# A nanobody against a GntR family regulator

The target is a GntR family transcriptional regulator from Vibrionaceae, possibly just one domain of it.

Target sequence: MQDKITQIEETILPVHLFPKMNDTLVESSLQKLALSLGLEIDSYLTSYKAVSVSSEDAKILQCKRSTSAMNITNRGFLTSGEAFIVSDIIDINYQCTYHTKFNNESLQYRDQNDR

Starting nanobody, numbered sequentially: EVQLQASGGGLVQAGGSLRLSCAASGRTSNRNPMAWFRQAPGKEREFVTAIAASAGFTSYTDSVKGRFTISRDNAKNTVYLEMNSLKPEDTAVYYCATRLRRPGLVLLTVDDMDYWGQGTQVTVSS

Predicted complex (target, then binder):
Amino acid sequence: MQDKITQIEETILPVHLFPKMNDTLVESSLQKLALSLGLEIDSYLTSYKAVSVSSEDAKILQCKRSTSAMNITNRGFLTSGEAFIVSDIIDINYQCTYHTKFNNESLQYRDQNDR
Amino acid sequence: EVQLQASGGGLVQAGGSLRLSCAASGRTSNRNPMAWFRQAPGKEREFVTAIAASAGFTSYTDSVKGRFTISRDNAKNTVYLEMNSLKPEDTAVYYCATRLRRPGLVLLTVDDMDYWGQGTQVTVSS
């Protein structure tokens, strides 16, 4: 019995920044790879958007068309301002739970929980 | 069942401008990356530029940065390539291409593309 796919993730790598790229790097940290190639990372921009699953994506996800999903886009930028990586995710089972203790001295960023 | 129609090529003097269009029909959306490739006589087809509109991403090969601009009109399902400051080495047949949505890496190589348009000739005279 195969597990049901709950997300579609595409990761775009500009080949001129990754000249020796091959398929063996899917599970490794692409951030570590970029650093090893001497790329100077500046920042990431992550966007979250509620969307409805398109007809095309519904076939891939084996779900009803217009199922509610989260579109998560993460863009990594070099100090030059060039985007060096973009991941684009459609996730029909996204949830994020934070546990944050209150304290008087700081505000803390919440982390996305793993599933 | 995706058809791509490229147009807008022609003959232009060095320093001139051209605008290529690639109209897509069939099952594509702003989530399908669209790319332009070119092939000069006697050379292999090479990547020029791509747009992944849903991700807010564009990419350009180094030789065209600052001179070429890719854009997409999602309502018309059409991708444009504005080519400025054209040089004789830009002379080639230009092809638009797209790939089907599938999980994994998008490398924007010739082998990564699933559908190709007919080429449109761009000739830049000195």

Every structure and binding outcome here comes from prediction, and nothing has been measured.

## CDR3 along the target strand

Round 1 tries A55→P + V106→P, and the binder's predicted hold on the target loosens sharply. No reliable pose emerges. In CDR2, A55 only grazes the target, but in CDR3, V106 forms backbone hydrogen bonds with target strand residues T11 and L13. Proline has no backbone NH to donate, so it may break this pairing, though either change could be responsible.

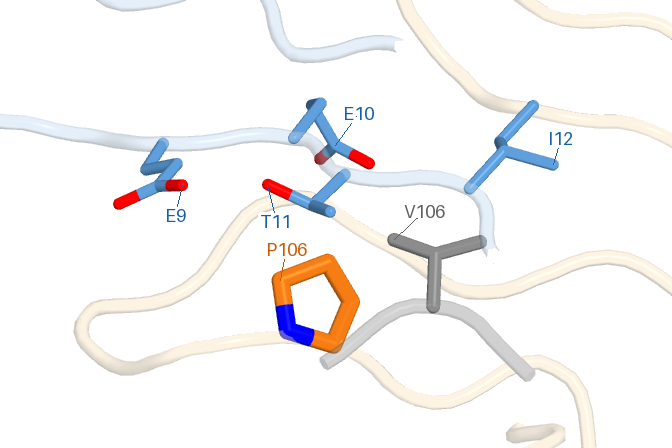
V106→P beside target E9, E10, T11 and I12, with the old side chain gray, the new one orange and target residues blue. Dashes in these pictures mark polar contacts in a single prediction; a bond that most other predictions lack is treated as absent in the text.

Round 2, R101→L + G104→R, is computed to be strongly unfavorable, again without a dependable pose. The binder's R101 forms salt bridges with target E10 and D57, which leucine cannot make. Its G104 pairs backbone to backbone with target E9 and T11, where a long side chain may not fit.

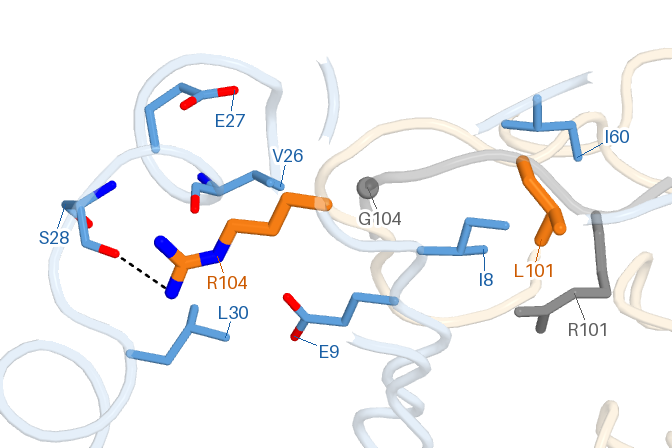
R101→L + G104→R near target I8, E9, V26 and I60.

In round 3, the G104→L + L107→D variant performs far worse in prediction than the best design so far, still the starting one. Its placement is uncertain. Besides adding bulk at the strand pairing, it puts a carboxylate where the binder's L107 rests on target L13 and M21, probably a poor setting for a short, charged group.

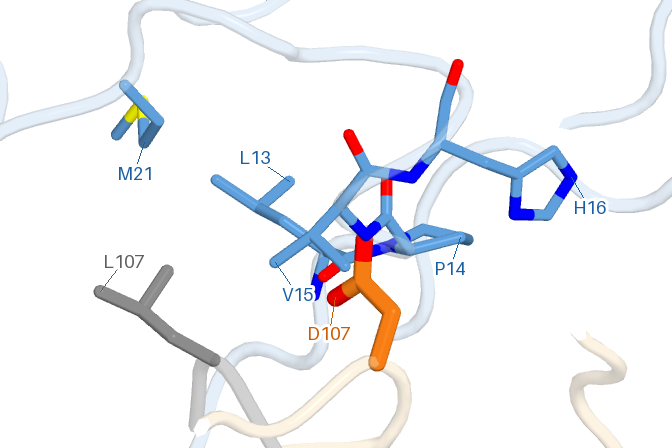
L107→D overlaid on the earlier pose, near target L13, V15 and M21.

## The sheet face and nearby acidic residues

Round 4, F57→V + G104→S, appears to compromise predicted binding. The binder's F57, in CDR2, spans target I12, P14, A83 and V86, whereas the smaller valine meets target T73 and D88. Serine at 104 loses the backbone bonds and just brushes target E9. Even a small side chain may disturb the pairing, although the lost aromatic packing could matter too.

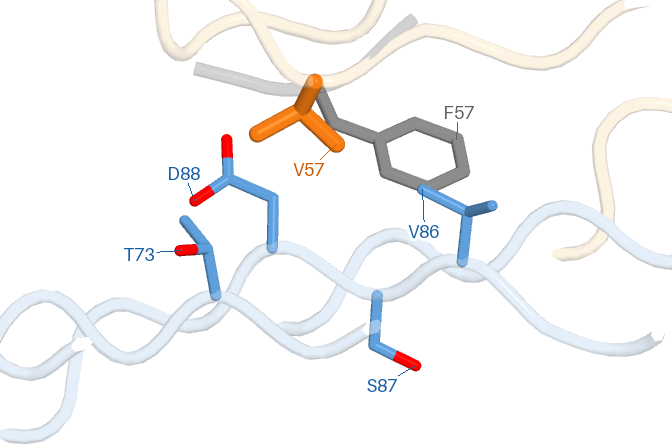
F57→V near target T73, V86 and D88, with the old binder overlaid on the new pose.

With R99→H + R102→Y in round 5, the modelled grip weakens. Both CDR3 arginines engage target E10, R99 by a salt bridge and R102 by a backbone hydrogen bond. Histidine makes no lasting contact, and tyrosine only skims target I8 and I60. Removing positive charge beside an acidic surface is a plausible cost.

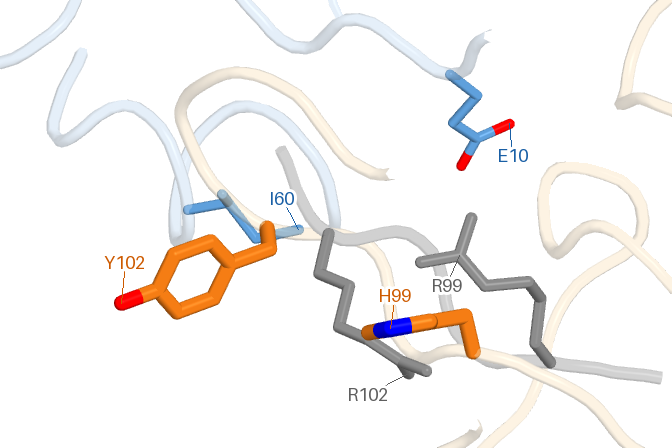
R99→H + R102→Y near target E10 and I60.

For round 6, R31→N + G104→D, the prediction is unfavorable. The binder's R31, in CDR1, hydrogen-bonds to target N71, forms a salt bridge with D88 and lies against I90. The shorter asparagine keeps none of these contacts. Aspartate at 104 gives up the backbone pairing and brings a like charge near target E9.

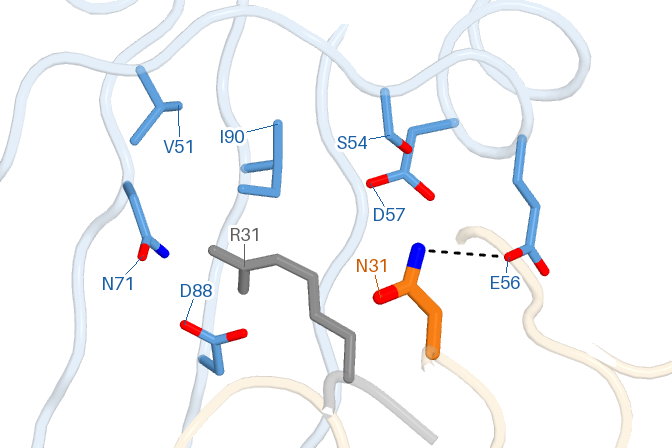
R31→N near target D57, N71, D88 and I90.

Round 7's G56→Q + R101→N variant is predicted to do much worse than the best design so far. It has no trustworthy pose. The binder's G56 hardly meets target R75, so it has little contact to lose, although glycine may help shape CDR2. Asparagine at 101 is polar but lacks the reach and charge that link arginine to target E10 and D57.

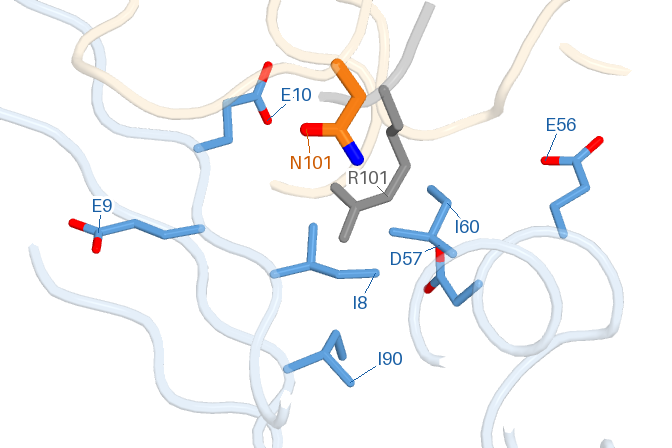
R101→N near target E10, E56, D57 and I60.

In round 8, R31→Q + G104→L seems to reduce computed binding. The pose shifts, and glutamine hydrogen-bonds to the target's S54 and D57 in place of arginine's contacts with N71, D88 and I90. Leucine at 104 loses the strand pairing. The new hydrogen bonds apparently do not make up for these losses.

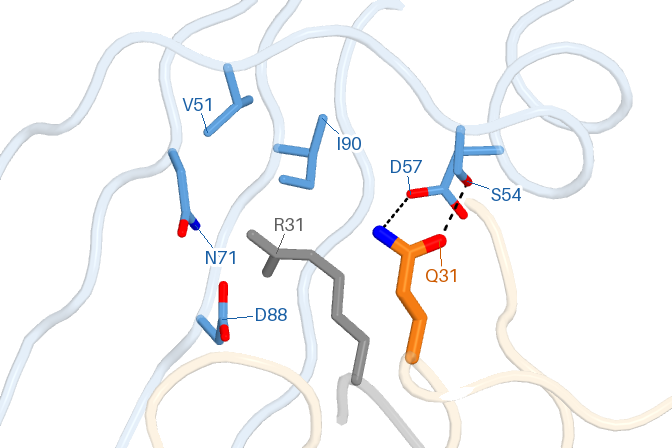
R31→Q near target S54, D57, N71 and D88.

## In and around the binding loops

Round 9 brings L100→N + G104→I, and the predicted hold slackens greatly. No credible pose is found. The binder's L100 is only marginally in contact with target E10, while branched isoleucine could crowd the backbone bonds at 104. Every G104 replacement so far belongs to a poorer design, which suggests a need for glycine, though none is tested alone.

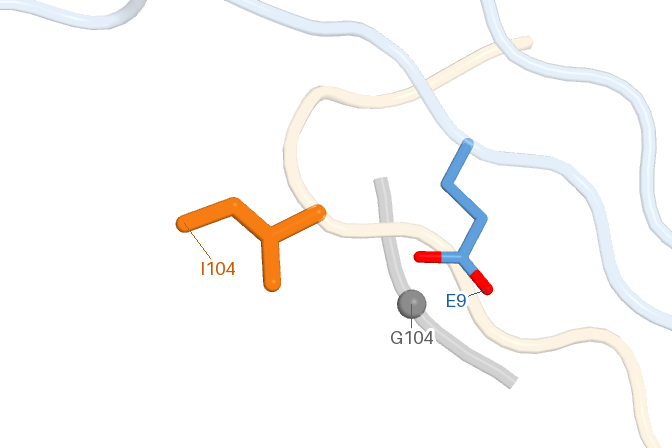
G104→I beside target E9.

Round 10, N32→L + A52→Q, has essentially no predicted effect. In CDR1, leucine loses asparagine's faint contact with target E56. In CDR2, glutamine reaches far enough to lie against target I12. These peripheral changes may be tolerated or may offset each other, and neither is kept.

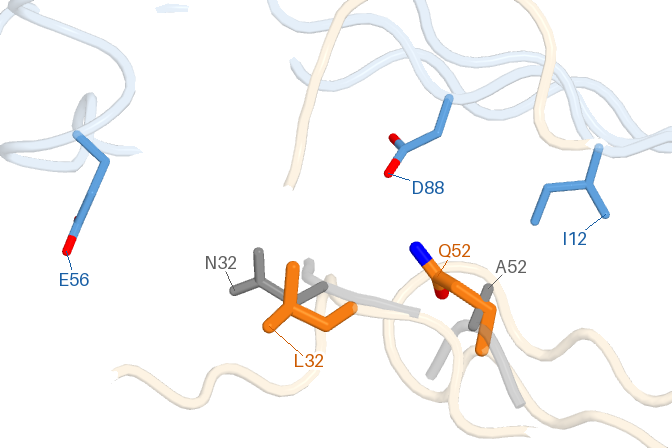
N32→L + A52→Q near target I12, E56 and D88.

The F57→M + V106→L variant of round 11 fares worse in the model than the best design so far. The pose moves, and methionine settles on target T73, R75, V86 and S87, away from I12 and P14. Leucine at 106 loses valine's backbone bonds to target T11 and L13. Being hydrophobic seems insufficient here: a flat ring at 57 and a strand-favoring, β-branched residue at 106 may fit better.

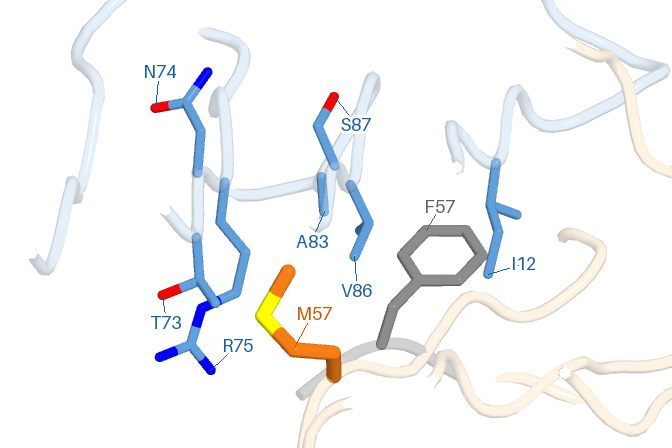
F57→M near target I12, T73, R75 and V86.

Round 12, G56→E + R101→M, appears to impair predicted binding severely. No pose can be trusted. Glutamate at 56 might have paired with target R75, and methionine retains much of arginine's length, but it cannot form salt bridges to target E10 and D57. Every R101 replacement removes the charge and comes with this kind of result, though always alongside the loss of a glycine.

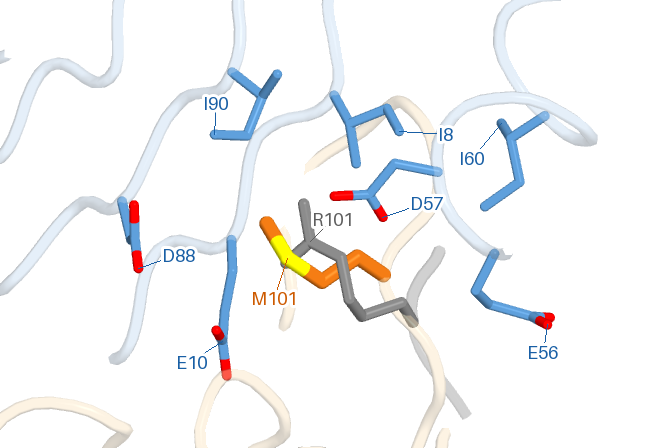
R101→M near target E10, E56, D57 and I60.

## The flanks of the strand pairing

With P103→S + L105→I in round 13, the predicted hold tightens. In CDR3, proline scarcely reaches target I8 and E9, whereas serine hydrogen-bonds to the E9 backbone. Isoleucine keeps leucine's packing on target T11 and L13 and adds V26. The pair plausibly reinforces the strand pairing from both sides of G104, even though the binder's R102 loses its bond to target E10. Both changes are carried forward.

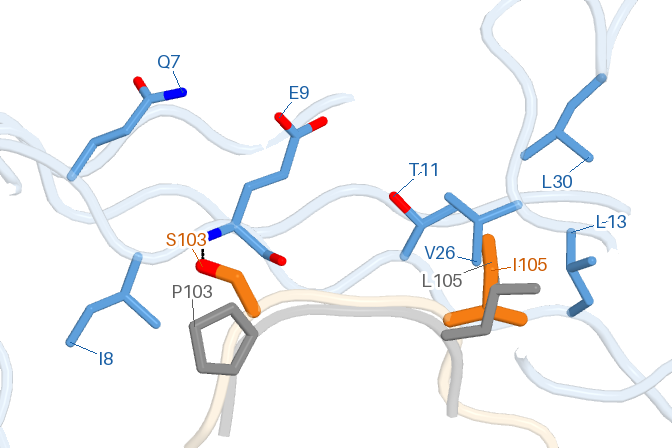
P103→S + L105→I near target E9, T11, L13 and V26.

Round 14, R31→Y + L107→R, is computed to be favorable. Tyrosine keeps the packing on target I90 but loses the polar contacts with N71 and D88. Arginine at 107 lies along target V15, F18 and M21 and hydrogen-bonds to the backbone of loop residues F18 and P19. Unlike aspartate, it offers a long nonpolar stem and a tip that donates hydrogen bonds, which may explain the gain. This pair becomes part of the best design so far.

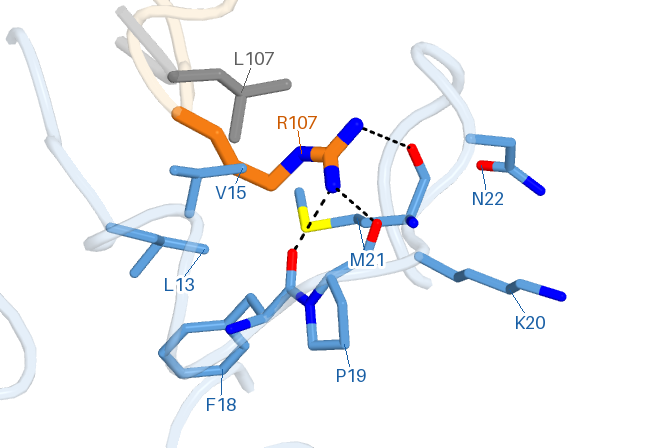
L107→R near target V15, F18, P19 and M21.

## CDR1 and CDR2 around target D88

In round 15, the Y31→R + A55→V variant outperforms the best design so far in prediction. Arginine regains its hydrogen bond to target N71 and salt bridge with D88, and still lies on I90. Alanine at 55 by now touches target T73 and makes a backbone hydrogen bond to R75; valine loses that bond but covers T73, V86 and D88. Restored charge pairing and fuller packing may both contribute, and both changes stay.

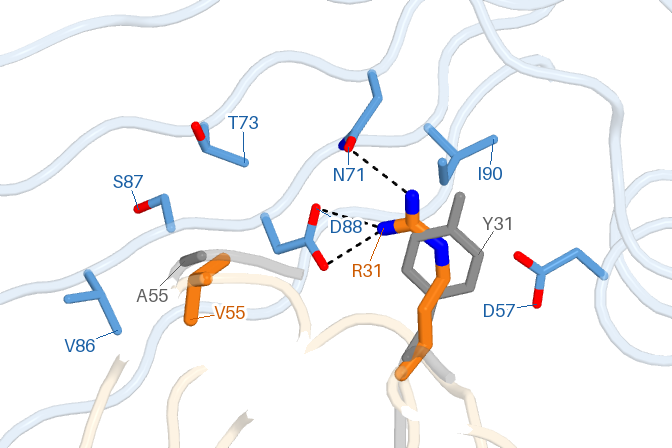
Y31→R + A55→V near target N71, T73, V86, D88 and I90.

Round 16, R31→T + N32→K, appears to weaken modelled binding. Threonine keeps none of arginine's contacts. The binder's N32 now hydrogen-bonds to target E56, and lysine barely reaches that residue despite its complementary charge. The binder's S54 also loses its bond to target D88. Neither change is kept.

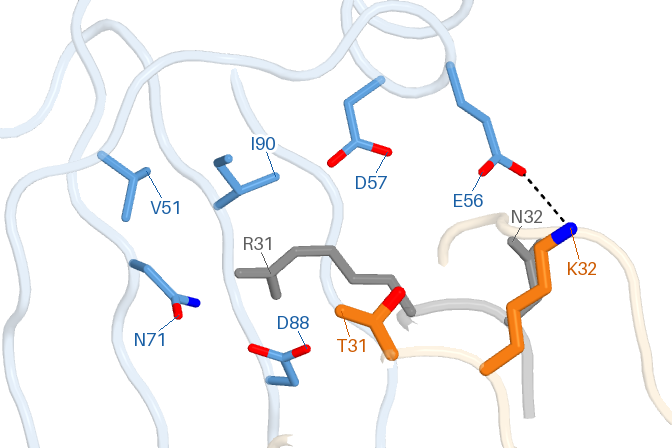
R31→T + N32→K near target E56, N71, D88 and I90.

## What the target asks of a binder

The best design overall comes from round 15. It differs from the start by A55→V + P103→S + L105→I + L107→R and is predicted to bind far better, with a confidently modelled interface.

Final sequence: EVQLQASGGGLVQAGGSLRLSCAASGRTSNRNPMAWFRQAPGKEREFVTAIAASVGFTSYTDSVKGRFTISRDNAKNTVYLEMNSLKPEDTAVYYCATRLRRSGIVRLTVDDMDYWGQGTQVTVSS

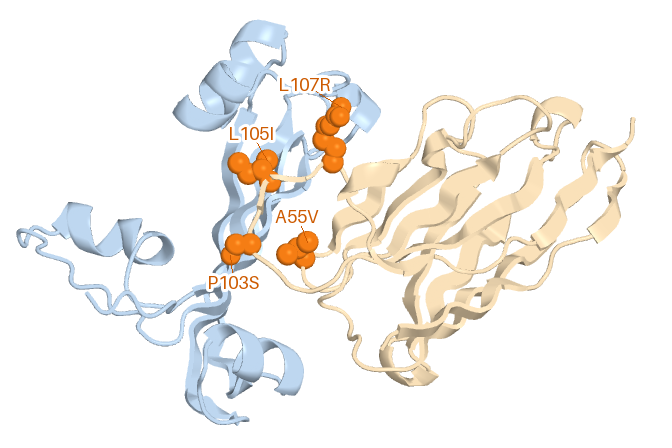
The whole final complex, with the target pale blue, the binder pale orange and side chains that differ from the start as orange spheres.

Because changes come in pairs, preferences at single positions are inferences. The predictions favor a CDR3 that pairs its backbone with target E9, T11 and L13, using glycine at 104 and valine at 106. Around these, they favor serine at 103 for an extra hydrogen bond, isoleucine at 105 for packing, and arginine at 107 to reach the target's F18–P19 backbone.

Acidic target residues appear to want arginines: in the final model, binder R99 pairs with target E10, R101 with D57, and R31 with D88. Position 31 also seems to need enough size to lie on target I90, as arginine and tyrosine do and asparagine, glutamine and threonine do not. In CDR2, the predictions favor valine at 55 against target T73 and V86, and phenylalanine at 57 across target I12, P14 and V86.

They disfavor any side chain at binder position 104, proline or leucine at 106, aspartate at 107, loss of the ring at 57, and removal of the positive charge at 99 or 101.